Substitutions in a minibinder against a Pseudoalteromonas DUF3293 protein

A lysine stands in a loop of the target, a DUF3293 domain-containing protein from Pseudoalteromonas, offering a partner its positive charge, its hydrocarbon stem and its polar backbone. The site around it includes a tyrosine-bearing loop and a helix near the N terminus. The binder is a helical protein of 84 residues. All structures and binding effects described here come from computation, not from experiment.

Target sequence: MENNESSLWEIYQSVALTPLRQQKTGSITMLLSVWNANGVKRTRLQNRLLARKVTKHLALKGIKYYQVWGGSESMDYRELTLVFQVKNLSQIKRFAEFAEQNAFYFVKRGQLYLANTRVNQKALKLGQLKEHTKRYPTRLLMLGKNQAVAE

Starting binder sequence: SEELEEAERRARSVLNRLLKAAVKAGRPNLAMDVVTVLRGGENVIDDARRRARGARRTVRAAGVTQSDVDDALDVLRRAYRRRR

Predicted starting complex, target first:
Amino acid sequence: MENNESSLWEIYQSVALTPLRQQKTGSITMLLSVWNANGVKRTRLQNRLLARKVTKHLALKGIKYYQVWGGSESMDYRELTLVFQVKNLSQIKRFAEFAEQNAFYFVKRGQLYLANTRVNQKALKLGQLKEHTKRYPTRLLMLGKNQAVAE
Amino acid sequence: SEELEEAERRARSVLNRLLKAAVKAGRPNLAMDVVTVLRGGENVIDDARRRARGARRTVRAAGVTQSDVDDALDVLRRAYRRRR
């Protein structure tokens, strides 16, 4: 079990993201996956239900969000990722726990960070957000609404 | 029984080797399938088998054979069905 989480942690560090909207100075932006809860592949229905649960929760709290893809550089593996503003890191951990995610990302001052939801350790700095951002053809991303079928 | 537990341990060892190789090879789809199977995801076993068959170099790098991976997946499928 610990080997599995350590291996996923390595994959998470190489995340590619579709472009985010402009970041406001002084704010913290959370990037929260709502697919594949607990770091395991889920069915299409399970992912839809989790995404609905989390987006409903954000809406009830009056939190505006938008969606990007987070995944491998090719985006053949990718997860639907919610992007929204938070006031502090403790708020972020509560959202990640609610979404049943073992890890999450946040952006502060243009830097991308990877954090562990359960372990109280310093977030890992992954470098500038722009270094992890890539544009993809719209047709490719439309095919991946249900995850890529083959590699 | 001890025989079944030993078979399951061997199967998990094969899949853990494959997981590490998939991470090093930059194959997140295969890595995710294998992690899911290791965590009890019987529903992903067919996906893991198909993806491993398409990743011959990665399987070789893990130091196992395609037959080893197939057998490991079968062992885990049987183990999960016994626990239902």

At the start, the binder's first helix lays Leu19 and Val23 against the target helix. Its second helix runs from Pro28, beside target Tyr77, to Arg39, beside target Glu5. The loop lysine, target Lys41, forms salt bridges with binder Asp33 and Asp47. Each round alters the best design so far and is judged against it.

1. The first substitution is P28W. Binder Pro28, at the head of the second helix, rests on target Ser72 and Tyr77. Relative to the starting design, P28W is predicted to favor complex formation strongly, and it is carried forward. Trp28 keeps both contacts and extends to target Ile11, Tyr12, Val15 and Gly71. The broad indole probably fills a largely nonpolar space between helix and loops that proline leaves open. The gain comes even though binder Val44 and Asp47 lose their contacts with target Lys41.

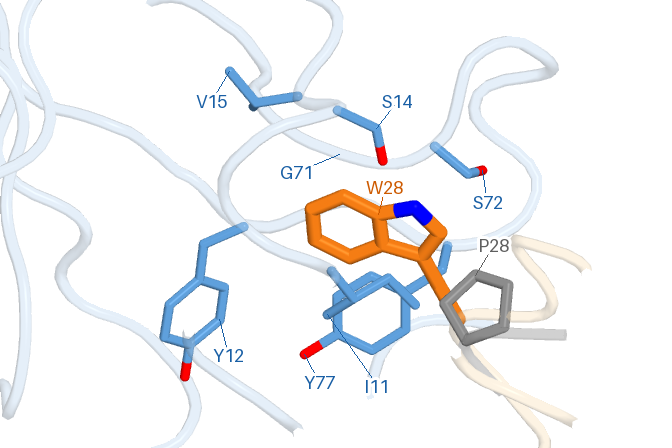
P28W beside target Ile11, Tyr12, Val15, Ser72 and Tyr77, with the old side chain gray, the new one orange and target residues blue. Each close-up shows one of several predicted models, with close polar atoms joined by dashes; the discussion ignores those that don't recur across predictions.

2. R39Y replaces binder Arg39, which forms a salt bridge with target Glu5, hydrogen-bonds to Asn4 and the Asn38 backbone, and lies against Val40. With R39Y, the binder likely ranks far below the best design so far, so arginine stays. Tyr39 touches target Leu45 instead, in a shifted pose that also costs binder Trp28, Asn29 and Val35 some packing. A neutral, rigid ring presumably cannot replace a guanidinium group that engages several polar partners at once.

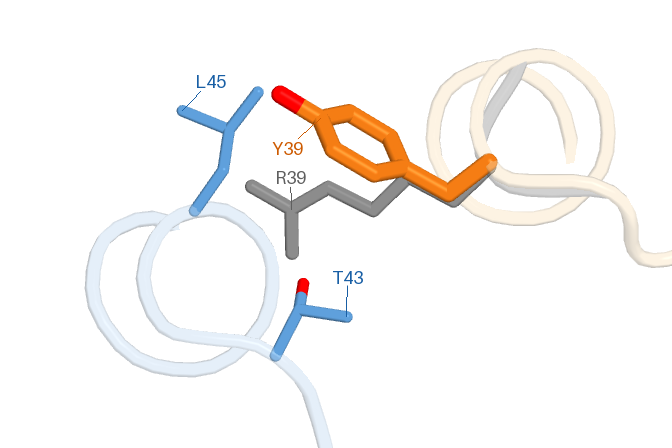
R39Y near target Thr43 and Leu45, with the old binder laid onto the new pose.

3. L19Y+R27F+M32N changes three binder residues. Leu19 rests on target Asn4 and Ser7, Arg27 grazes Ile11 from a loop, and Met32 nestles among Leu8, Gly39, Val40, Lys41 and Tyr77. The combination is predicted to weaken binding greatly and is dropped. No reliable placement emerges for the binder. Trading a well-surrounded methionine for a short polar amide is a plausible cause, but the three effects cannot be separated.

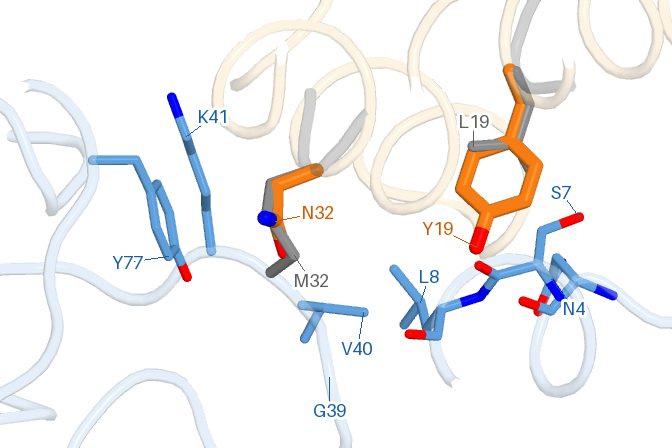
M32N and L19Y near target Asn4, Ser7, Leu8, Val40 and Tyr77, with the variant laid onto the earlier pose.

4. N43Y alters binder Asn43, a third-helix residue with no lasting target contact. The computed verdict is a probable improvement, and the substitution is kept. Tyr43 hydrogen-bonds to the backbone of target Lys41 and leans on Ala150. Its greater length probably bridges a gap that asparagine cannot, supplying a ring for packing and a hydroxyl for the backbone.

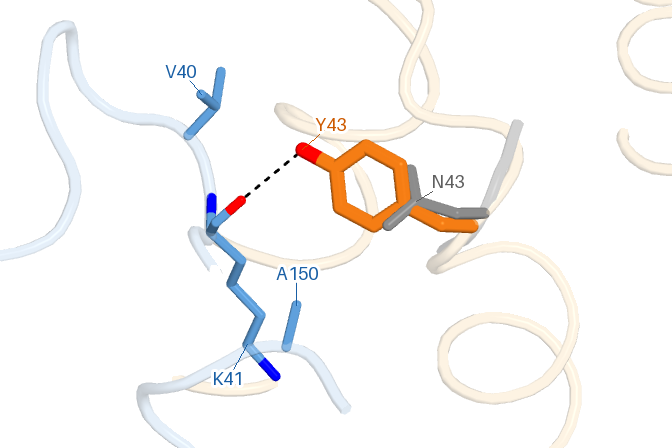
N43Y with target Val40, Lys41 and Ala150.

5. T36D changes binder Thr36, which sits in the second helix against target Val40 and hydrogen-bonds to the Lys41 backbone. The T36D variant is expected to lose much of its affinity and is set aside. Its position on the target becomes uncertain. An acid near a lysine may look attractive, but the partner here is backbone. Aspartate probably pays to shed its water while offering neither a hydroxyl donor nor a methyl group for the valine.

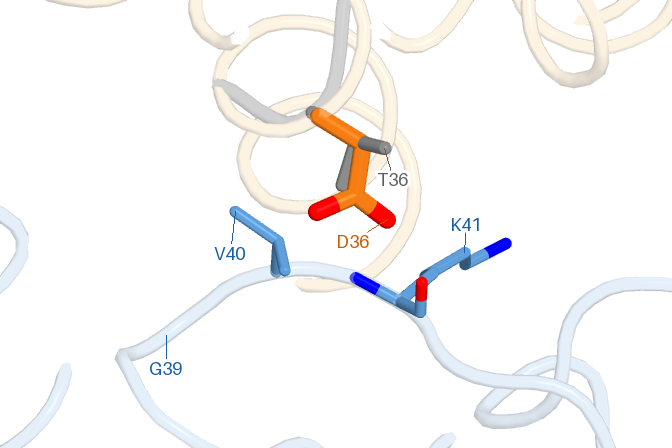
T36D beside target Gly39, Val40 and Lys41, with the variant laid onto the earlier pose.

6. T36L puts a nonpolar side chain in place of the same threonine, again facing target Val40 and the Lys41 backbone. Given T36L, the expectation is greatly diminished binding, and Thr36 remains. Once more, no dependable pose is found. Leucine is bulkier and its side chain cannot hydrogen-bond. Together with the aspartate result, this suggests a close-fitting spot that needs threonine's small size, its hydroxyl, or both.

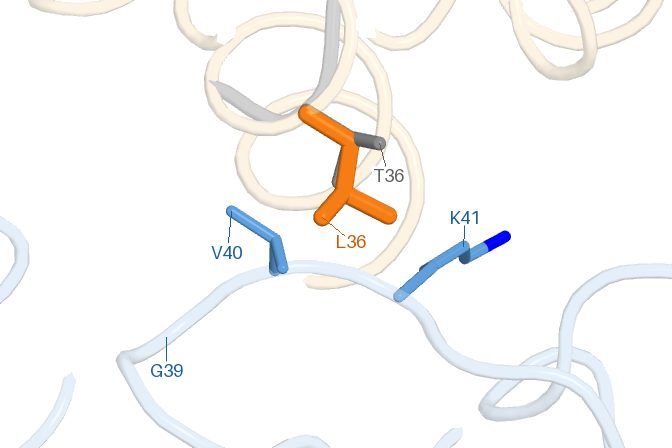
T36L beside target Gly39, Val40 and Lys41, with the variant laid onto the earlier pose.

7. L4H lies early in the binder's first helix, where Leu4 has no persistent contact with the target. Relative to the best design so far, L4H seems to leave predicted complex formation about the same, and it is not adopted. His4 also stays clear of the target, which probably explains the indifference.

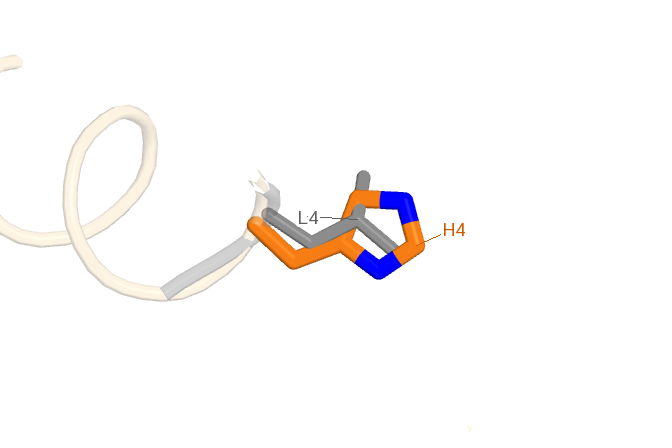
L4H, with no target residue close enough to be drawn.

8. W28H shrinks the binder ring that touches target Ile11, Tyr12, Val15, Gly71, Ser72 and Tyr77. With W28H, the binder is predicted to rank alongside the best design so far, which keeps its tryptophan. His28 retains only Ile11 and Ser72 as packing partners but hydrogen-bonds to target Ser14, while binder Met32 loses touch with target Val40. A flat ring with a well-placed polar bond may make up for the smaller surface.

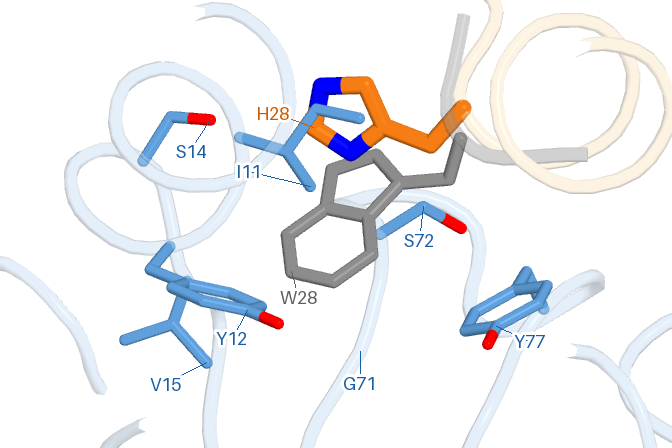
W28H among target Ile11, Tyr12, Ser14, Val15, Ser72 and Tyr77.

9. W28N replaces that same binder tryptophan, lodged between the target helix and the Ser72 and Tyr77 loop, with an amide. The substitution is computed to weaken binding sharply and is discarded. Asn28 reaches only target Ile11 and makes no bond to Ser14, and binder Met32 again leaves target Val40. Since histidine and tryptophan both outperform asparagine and, by extension, proline, the position appears to favor an aromatic ring with enough reach.

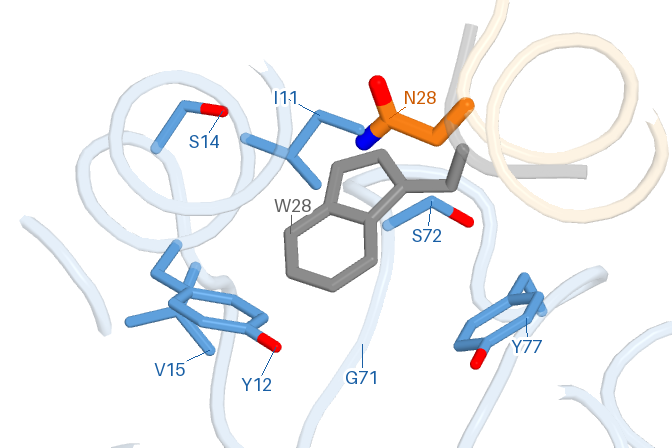
W28N among target Ile11, Tyr12, Ser14, Val15, Ser72 and Tyr77.

10. R27K exchanges one positive residue for another in the binder loop, where Arg27 only brushes target Ile11. The prediction is a probable wash, so arginine is retained. Lys27 is just as marginal, and a new contact between binder Asn16 and target Glu2 brings no evident benefit. A conservative change at the rim probably has little to disturb.

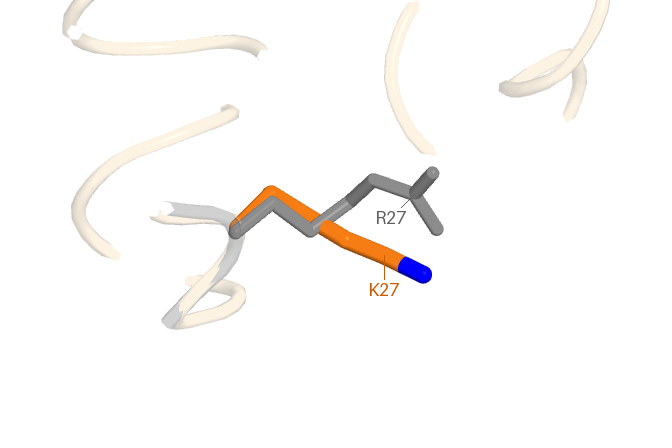
R27K, with no target residue near enough to appear.

11. L19W enlarges binder Leu19, which faces the target helix but, in the current design, makes no consistent contact with it. The L19W variant loses predicted affinity and is not kept. Trp19 does lie against target Ser6, Ser7 and Leu8, so the contacts alone do not explain the loss. The bulky ring may fit awkwardly on this partly polar surface.

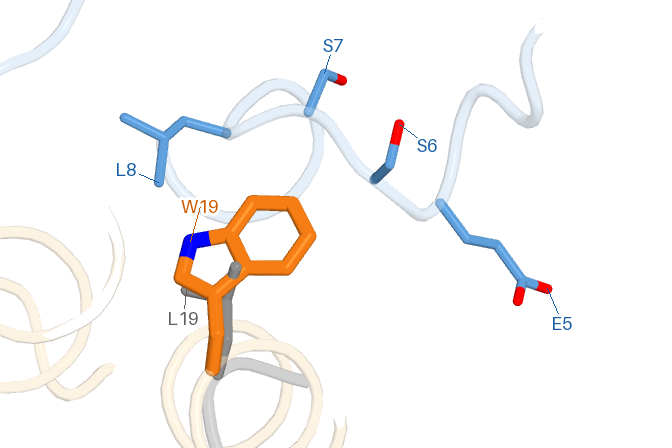
L19W with target Glu5, Ser6, Ser7 and Leu8.

12. G26K+N29Y+R57S touches three parts of the binder. Loop residue Gly26 skims target Ile11, Asn29 hydrogen-bonds to target Asp76 and rests on Tyr77 and Gln147, and Arg57, in the fourth helix, has no regular contact. Given these substitutions, binding is expected to improve, and all are carried forward. Lys26 now lies against target Ser14, and Tyr29 covers Asp76, Tyr77 and Gln147 without the hydrogen bond. Ser57 remains uninvolved, and binder Met32 loses target Leu8. Added packing at positions 26 and 29 may be responsible, but no single change can be credited.

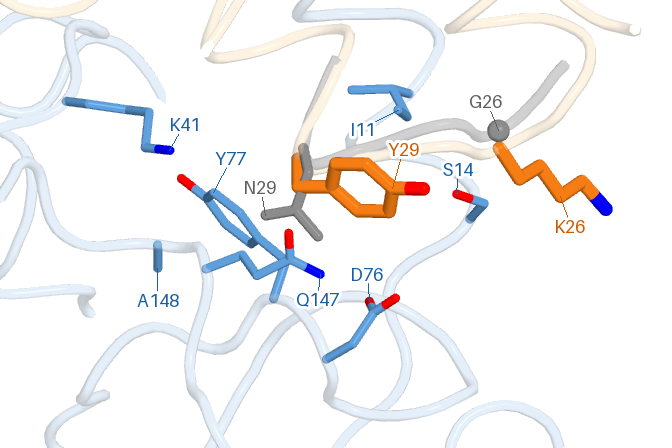
N29Y and G26K with target Ile11, Ser14, Asp76, Tyr77 and Gln147.

13. Y29P removes the binder ring lying on target Asp76, Tyr77 and Gln147. Relative to the best design so far, Y29P seems to leave modelled complex formation essentially unaffected, and Tyr29 stays. Pro29 touches the same residues, and proline is often tolerated in a helix's first turn. This patch apparently does not require an aromatic side chain.

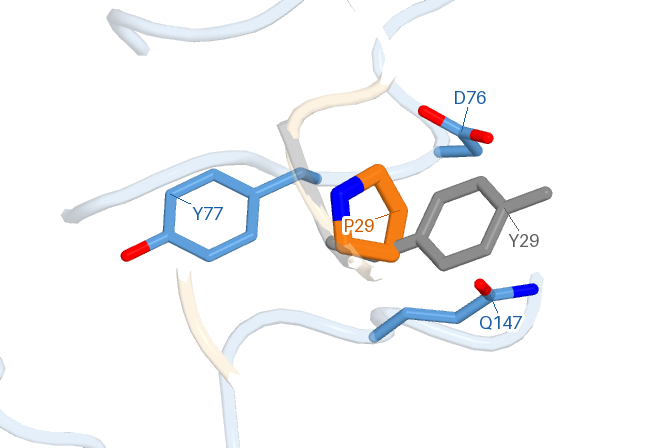
Y29P with target Asp76, Tyr77 and Gln147.

14. M32W changes binder Met32, which is tucked against target Gly39, Val40, Lys41 and Tyr77. With M32W, the binder is predicted to rank far below the best design so far, and methionine is retained. The variant has no trustworthy pose. A slender, flexible chain can probably follow a recess that is too tight for a rigid indole.

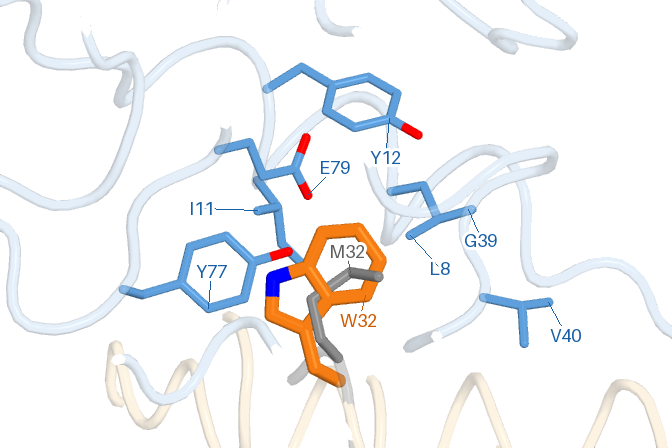
M32W among target Leu8, Ile11, Tyr12, Gly39, Val40 and Tyr77.

15. V23E+R27I+L38F alters binder Val23, which sits on target Ser7, Glu10 and Ile11, along with Arg27 and Leu38, which graze target Ile11 and Asn4, respectively. The set is predicted to weaken binding severely and is rejected. Glu23 scarcely reaches Ser7 and Ile11, Ile27 has no stable contact, and Phe38 meets target Glu5. Binder Met32 regains target Leu8, but binder Leu19 loses Ser7, Trp28 loses a hydrogen bond it had formed with Ser14, and Tyr29 loses Tyr77. Placing an acid near target Glu10 at the expense of nonpolar packing is a likely cause, though it is not tested alone.

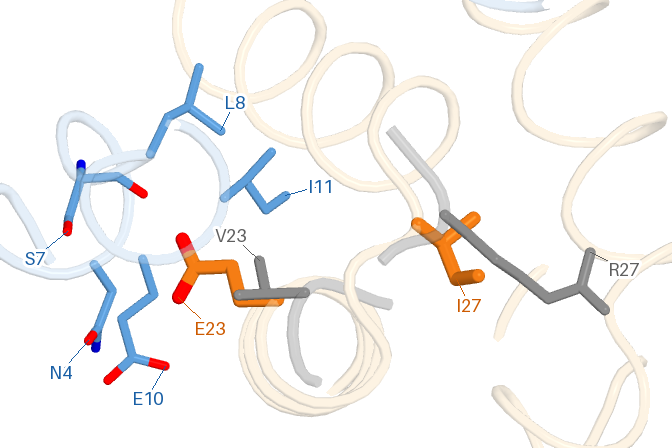
V23E and R27I with target Ser7, Leu8, Glu10 and Ile11.

16. L4H+K26G+R39K changes the noncontacting binder Leu4, Lys26 on target Ser14, and Arg39, which bonds to target Asn4, Glu5 and the backbone of Asn38 and Gly39. The computed verdict is a probable impairment, and the set is not adopted. Lys39 keeps the Asn38 bond and packing on target Val40 but loses the other links, including the salt bridge. Gly26 merely brushes target Ile11, and His4 touches nothing steadily. Binder Met32 regains target Leu8, while Leu19 loses target Asn4. Because L4H alone was neutral earlier, suspicion falls on the other two substitutions, whose shares are unknown.

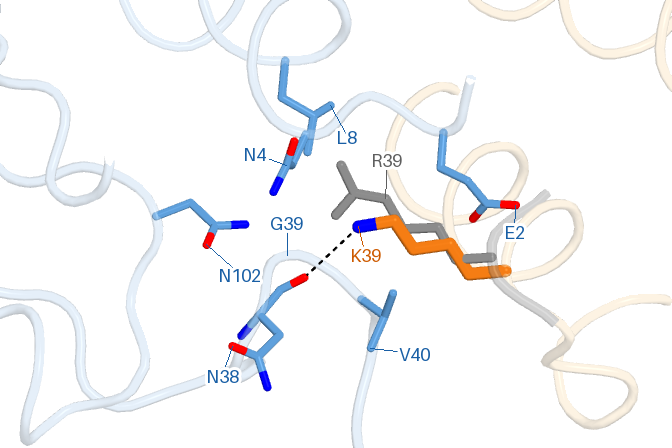
R39K with target Asn4, Asn38, Gly39 and Val40.

The best design overall comes from round 12. It carries G26K+P28W+N29Y+N43Y+R57S and is predicted to bind far better than the starting design, with a confidently modelled interface.

Final binder sequence: SEELEEAERRARSVLNRLLKAAVKAKRWYLAMDVVTVLRGGEYVIDDARRRARGARSTVRAAGVTQSDVDDALDVLRRAYRRRR

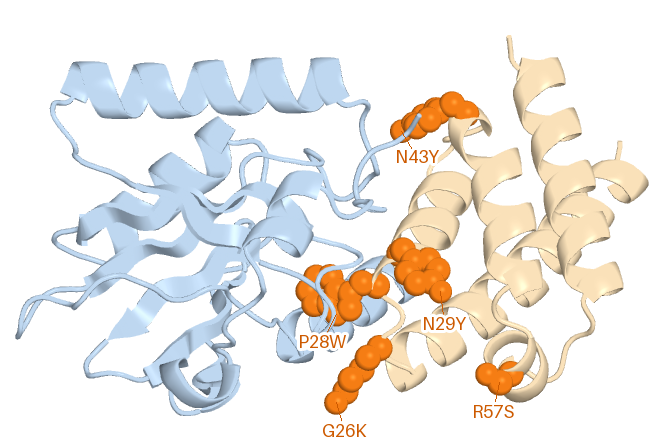
The final complex, with the target pale blue, the binder pale orange and side chains that differ from the start shown as orange spheres.

For this target, the predictions favor an interface carried by the binder's second helix. Position 28 wants an aromatic ring, tryptophan or histidine, beside target Ile11, Ser14 and Ser72. Position 32 suits a flexible methionine between the target's Lys41 loop and Tyr77. Position 36 wants threonine against target Val40 and the Lys41 backbone, and position 39 favors arginine, which joins target Glu5 to nearby backbone. From the third helix, Tyr43 adds another bond to the Lys41 backbone.

At the edges, the favored design keeps modest nonpolar side chains at binder positions 19 and 23, while positions 4, 27 and 29 each tolerate the one replacement tried alone. The predictions argue against proline or asparagine at 28, tryptophan at 19 or 32, aspartate or leucine at 36, and tyrosine at 39. Evidence against asparagine at 32, glutamate at 23 and lysine at 39 is less certain, since each came with other changes. Added bulk is favored where there appears to be room, as at 28 and 43, and disfavored where a side chain already fits closely.